Client: The target is plasmid maintenance system killer protein: MIKSWKHKGLQRFFETGSASGVNPNHVKRLRMRLQVIDQAEIIDDINLAGYRLHQLQGDRADTWSVSVSGNWRITFEFRDGDAYILNYEDYH

The starting antibody Fv, numbered sequentially along each chain, is: VH: QVQLVQSGAEVKKPGASVKVSCKASGYTFTDGAMNWVRQATGQGLEWMGWILPGKGMTGYAQKFQGRVTMTRNTSISTAYMELSSLRSEDTAVYYCARNSYDSDDDDLDYWGQGTTVTVSS VL: QSVLTQPPSVSAAPGQKVTISCSGSSSIIDFNKISWYQQLPGTAPKLLIYDNNKRPSGIPDRFSGSKSGTSATLGITGLQTGDEADYYCGTFLFTGSFYNVFGGGTKLTVL

Here is the predicted structure of the unmutated complex.
Amino acid sequence: MIKSWKHKGLQRFFETGSASGVNPNHVKRLRMRLQVIDQAEIIDDINLAGYRLHQLQGDRADTWSVSVSGNWRITFEFRDGDAYILNYEDYH
Amino acid sequence: QVQLVQSGAEVKKPGASVKVSCKASGYTFTDGAMNWVRQATGQGLEWMGWILPGKGMTGYAQKFQGRVTMTRNTSISTAYMELSSLRSEDTAVYYCARNSYDSDDDDLDYWGQGTTVTVSS
Amino acid sequence: QSVLTQPPSVSAAPGQKVTISCSGSSSIIDFNKISWYQQLPGTAPKLLIYDNNKRPSGIPDRFSGSKSGTSATLGITGLQTGDEADYYCGTFLFTGSFYNVFGGGTKLTVL
């Protein structure tokens, strides 16, 4: 289950369906990716084609990344079937 | 070149179950969701749920929760929809339809030919 | 009741233009991508328009889509007798769980 958020627009989108805080061109991908993350019991459940699931490096080594579109991604920590600190960020 | 070929028509009694198959070809079966949609005679389209064939994750419409089970066999690129505790109002044509890869994942770009399920006493 | 409302029928002569509406709340129509499906008699639905106004390969440019506020519109110009079909609008909705909705459908008769 998703337990906490860093990105308020992404949280609002997940909880209410309001896309006012996210890129409208990402809405379809955000829906499916968020549902997969919420349903996942183990990290490999999120390892779907096109998601490019990987663990970040350095100071962010506790963080996983899923590609949305272009350089945009959802990042999160994952422990014991729960996801934490979900963010929606443009990776540079 | 994408094809979705469904199993043949079924006649069932109330209280029985039906399992409809949908064989996919012309694309990588595990790359996106397979959806199930039904249509009663003279009625509109009614979405039932989806399956992600890779890991077998599912999402069901609330109306069908507890009666529908969606599964797949990735070795033969085939999705299945099983509906239990059938009633006369479950008489419909049942379609499989895949999500589009040409844009975002939400559009249903290819549909099976449909499977007629008749529930009668 | 359906969250997407379509007129039950429309008709026009060959060569004419017709529009088919799909109405809903602004939170549905404005915030979500709208698709259109064509269902010829006795056949499965076929994707006609996606992402509000885009055509899949093989769909002629006489089919068009648009949306504004509380309404999406399918436009068909140069109407042909082969366009006689049922037309459905659709979208995905998300409030913690994912689900697809369709409009009630519009029967197009070519007279």

Consultant: Every structure and outcome here is a computed prediction, untested by experiment.

Client: Would you expect H:W50A, in the heavy chain, to loosen this binder's hold on the target?

Consultant: Yes, the predicted hold loosens. H:W50 in CDR-H2 rests against the target's helical residues M32 and Q35. The variant has no reliable pose, but alanine is probably too small to cover that surface.

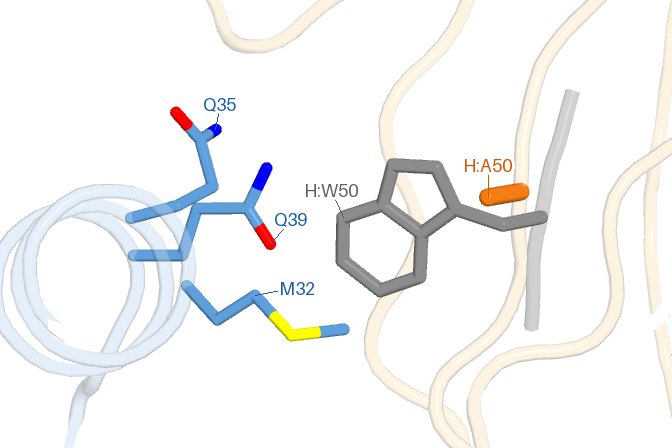
H:W50A near target M32, Q35 and Q39, with the old side chain gray, the new one orange and the target's residues blue. Throughout, dashed lines are the polar contacts of just the one model drawn; a bond that most other predictions lack is treated as absent in the text.

Client: Is the light-chain variant L:F94Y predicted to be the better binder?

Consultant: No, it is predicted worse. L:F94 in CDR-L3 nestles among target F13, F14, R31 and L34, with a backbone hydrogen bond to G17. Tyrosine's placement is uncertain, but its hydroxyl may suit this largely nonpolar patch poorly.

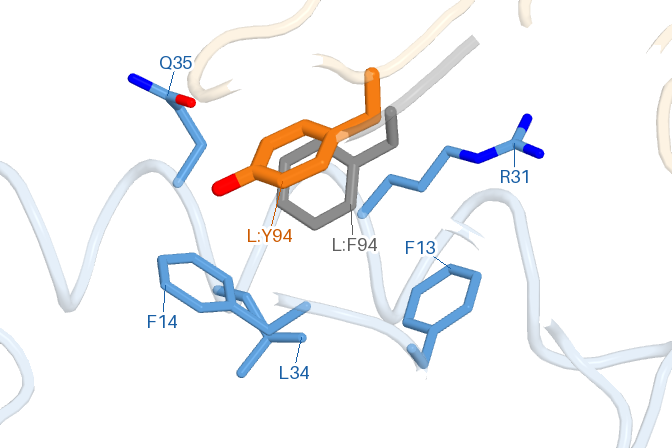
L:F94Y beside target F13, F14, R31 and L34.

Client: Is H:W50Q + H:D104L + L:K33V + L:D51W likely to gain or lose affinity?

Consultant: Likely to lose it. This removes the H:W50 ring and L:K33, which lies against target K28. H:D104 only grazes the target, and L:D51 has no stable contact. The new arrangement is unresolved; losing tryptophan is a plausible cause, though not isolated here.

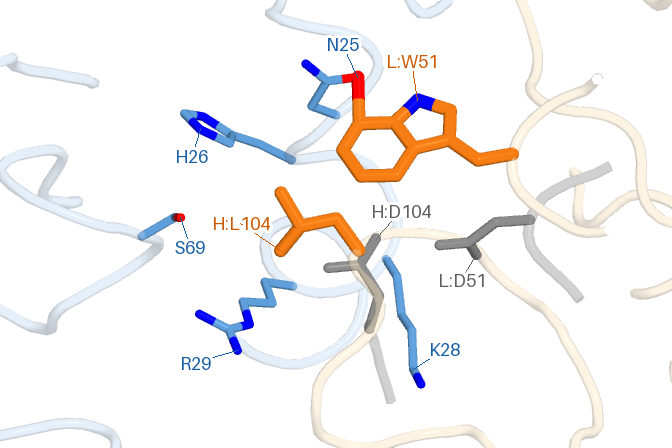
H:D104L and L:D51W with target N25, H26, K28, R29 and S69.

Client: Would you expect H:D106N + L:F94S to loosen the hold?

Consultant: Yes, it is expected to loosen. H:D106 in CDR-H3 forms a salt bridge with target R31, which neutral asparagine cannot make, and serine offers little to pack against F13 and F14. Either loss could matter, and the new contacts are uncertain.

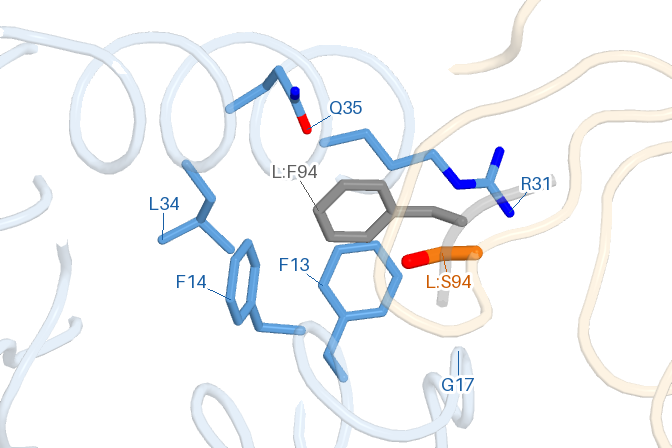
L:F94S with target F13, F14, G17 and R31.

Client: Is L:K33D predicted to bind better?

Consultant: No, it is predicted comparable, so the start remains the incumbent. Replacing this CDR-L1 lysine with an acid beside target K28 looks electrostatically attractive, but no dependable pose shows a salt bridge forming.

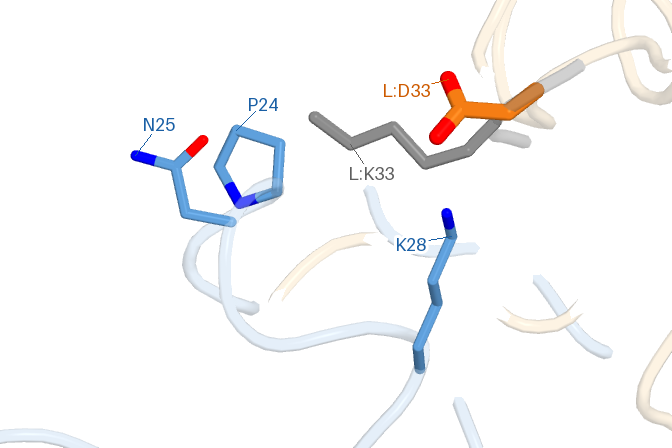
L:K33D near target P24, N25 and K28.

Client: How do you assess affinity for L:F94Y + L:T95S?

Consultant: It is likely to fall. L:T95 only brushes target F14 through G17, and neither replacement can be placed with confidence. The result resembles tyrosine alone, with no rescue from serine.

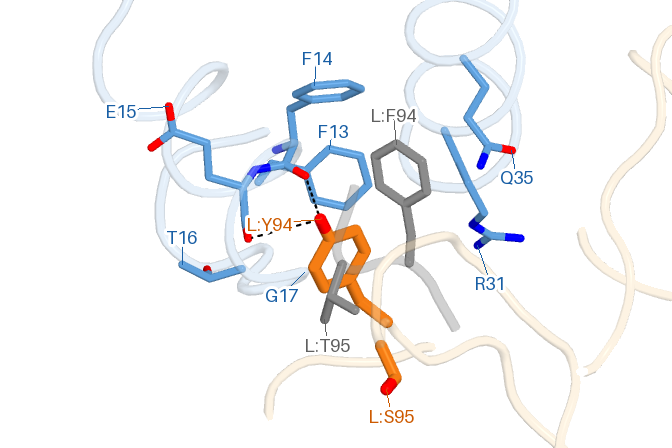
L:F94Y + L:T95S beside target F13 through G17 and R31.

Client: Would L:F94L loosen the hold?

Consultant: Yes, the modelled hold loosens. Leucine is nonpolar like phenylalanine, so hydrophobicity alone seems insufficient beside target F13 and F14. Its branched shape may fit poorly, though its contacts are unresolved.

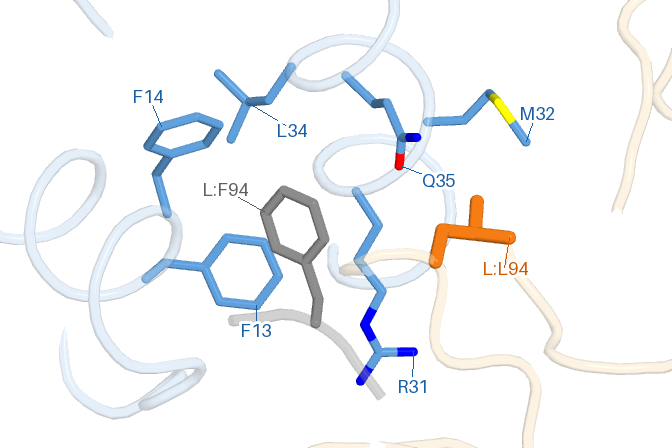
L:F94L laid onto the earlier design's pose, with target F13, F14, R31 and L34.

Client: Is L:F94M predicted to be the better binder?

Consultant: Yes, predicted far better, and it becomes the incumbent. Methionine keeps the packing against target F14 and R31 and the backbone bond to G17, while giving up F13 and L34. The contacts alone don't explain the gain. Perhaps a flexible, unbranched nonpolar chain settles here more easily than a ring or a branch, while filling space that serine cannot.

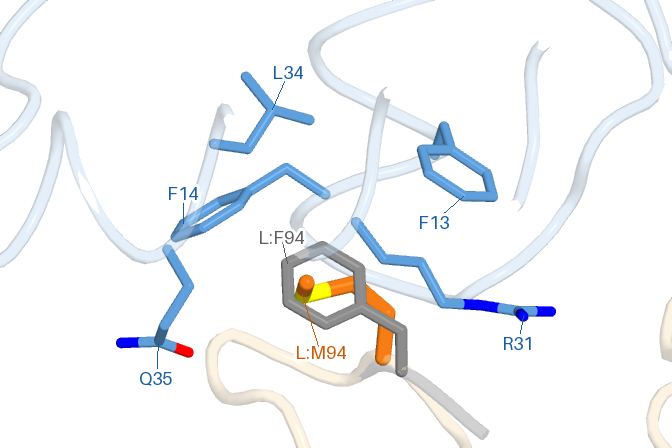
L:F94M among target F13, F14, R31 and L34.

Client: Is adding L:F92V likely to gain or lose affinity?

Consultant: Likely to gain, and it is carried forward. In the incumbent, L:F92 in CDR-L3 hardly reaches target R31. Valine packs against that arginine and hydrogen-bonds to it through the backbone, while H:M57 picks up target Q39. The smaller side chain may let the loop sit closer.

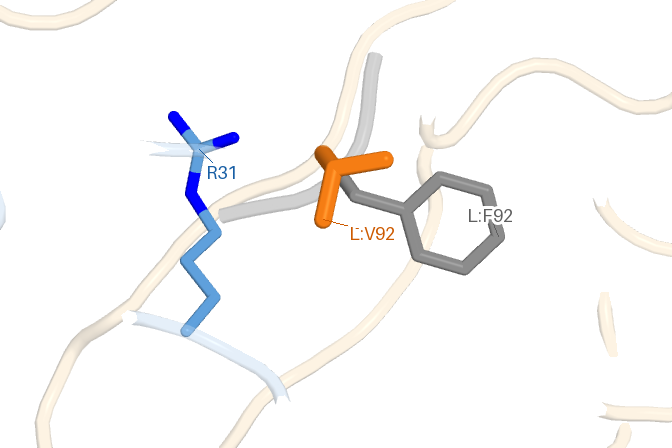
L:F92V beside target R31.

Client: Would you expect H:A33T + H:Y101F to loosen the hold?

Consultant: No, it is predicted to tighten, and both changes stay. H:33 in CDR-H1 skims target M32 before and after, while H:F101 in CDR-H3 just reaches K28, where tyrosine had no steady contact. Elsewhere, H:N99 gains a hydrogen bond to target K28, and L:M94 gains packing against F13. The benefit may be indirect, and neither change can take sole credit.

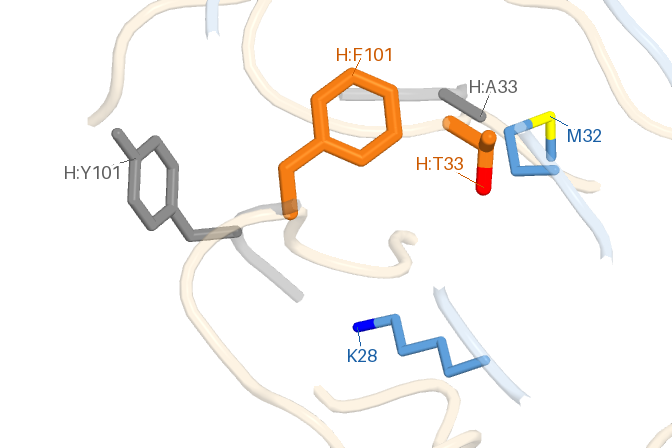
H:A33T + H:Y101F with target K28 and M32.

Client: Is L:M94L + L:S97R predicted to bind better?

Consultant: No, predicted far worse, so the incumbent stands. Leucine still meets target F13, F14 and R31, but the backbone bond to G17 disappears. L:97 only grazes Q35 either way. Given leucine's earlier result, I suspect it shifts the loop, although this pair doesn't separate the changes.

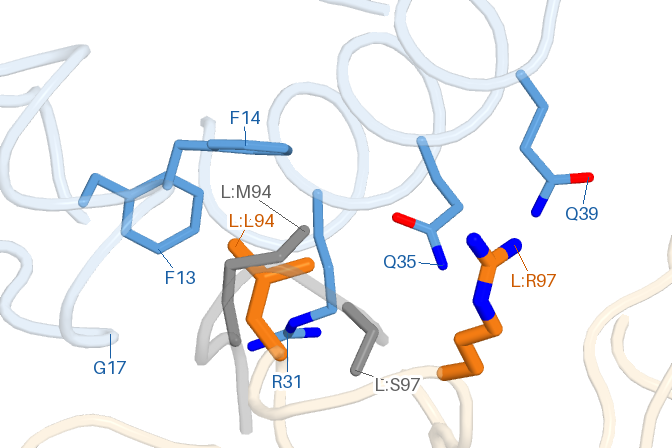
L:M94L + L:S97R with target F13, F14, G17, R31 and Q35.

Client: Should H:S103N + L:F31R + L:T95S + L:S97R gain or lose affinity?

Consultant: It is likely to gain, and this design becomes the incumbent. L:R31 in CDR-L1 lies against target S18, where the previous incumbent's phenylalanine has no lasting contact. H:103 keeps its backbone bond to K28, L:95 and L:97 stay peripheral, and H:M57 loses target A40 and D45. No single change earns the credit, but L:S97R is tolerable in this company, which adds to the suspicion on L:M94L.

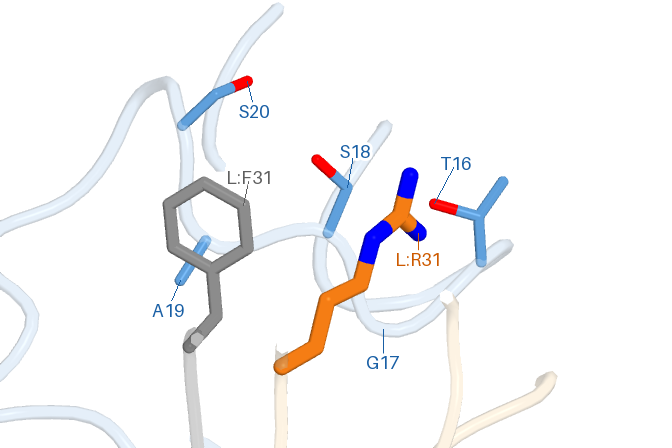
L:F31R beside target T16 through S20.

Client: Would L:R31N loosen the hold?

Consultant: No, the predicted hold is about the same, and arginine stays. Asparagine only brushes target G17, S18 and A19, so arginine's packing against S18 appears dispensable.

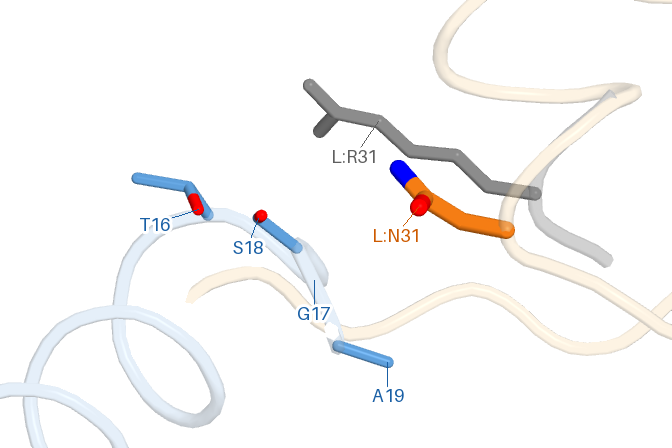
L:R31N beside target T16 through A19.

Client: Is H:M57L + H:S100E + H:F101W + L:G96I predicted to be the better binder?

Consultant: No, predicted far worse. In the incumbent, H:M57 covers target V36 and Q39, H:S100 bonds to K28 through its backbone, H:F101 grazes K28, and L:G96 pairs backbone to backbone with F14. The variant has no trustworthy pose. Bulkier residues could disrupt those bonds, especially isoleucine replacing glycine, but the blame cannot be assigned.

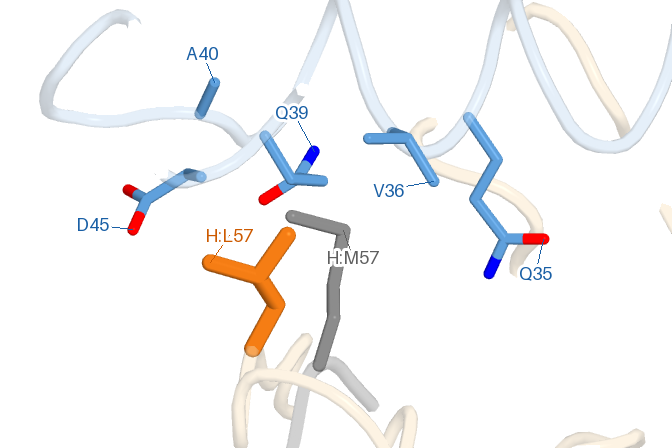
H:M57L with target V36, Q39, A40 and D45.

Client: Is H:D105N likely to gain or lose affinity?

Consultant: Likely neither; predicted affinity holds, and the incumbent stays. Both residues hydrogen-bond to target K28 through the backbone, which probably explains why the charge matters little.

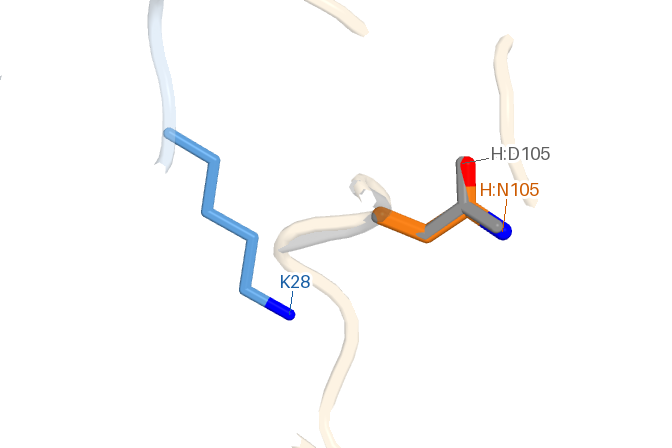
H:D105N beside target K28.

Client: Which design comes out best overall?

Consultant: The one carrying H:A33T + H:Y101F + H:S103N + L:F31R + L:F92V + L:F94M + L:T95S + L:S97R. It is predicted to bind far better than the start, with a confidently modelled interface.

Its sequence is: VH: QVQLVQSGAEVKKPGASVKVSCKASGYTFTDGTMNWVRQATGQGLEWMGWILPGKGMTGYAQKFQGRVTMTRNTSISTAYMELSSLRSEDTAVYYCARNSFDNDDDDLDYWGQGTTVTVSS VL: QSVLTQPPSVSAAPGQKVTISCSGSSSIIDRNKISWYQQLPGTAPKLLIYDNNKRPSGIPDRFSGSKSGTSATLGITGLQTGDEADYYCGTVLMSGRFYNVFGGGTKLTVL

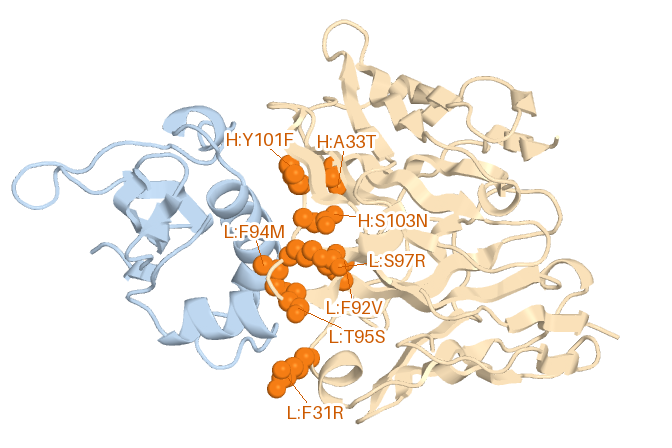
The whole final complex, with the target pale blue, the binder pale orange and side chains that differ from the start as orange spheres.

Client: What does this target want from a binder?

Consultant: The predictions favor a closely fitted CDR-L3: flexible, nonpolar methionine at L:94 against target F13, F14 and R31, and compact valine at L:92. L:M94 and L:G96 make backbone bonds to target G17 and F14, while aromatic L:F98 covers R31, M32 and Q35.

In CDR-H2, they favor a large aromatic at H:50 over target M32 and Q35. Alongside it, H:M57 covers V36 and Q39, and positive H:K55 pairs with D44. CDR-H3 supplies polar contacts: hydrogen bonds around target K28, mostly from backbone, and salt bridges from H:D104 to R29 and H:D106 to R31. Many of these roles rest on the modelled structure rather than isolated changes.

L:31, L:33 and H:105 tolerate the single replacements N, D and N, respectively. The predictions argue against shrinking H:W50 or putting tyrosine or leucine at L:94. On evidence from combined changes only, they also discourage serine at L:94, neutralizing H:D106 and adding bulk at L:G96.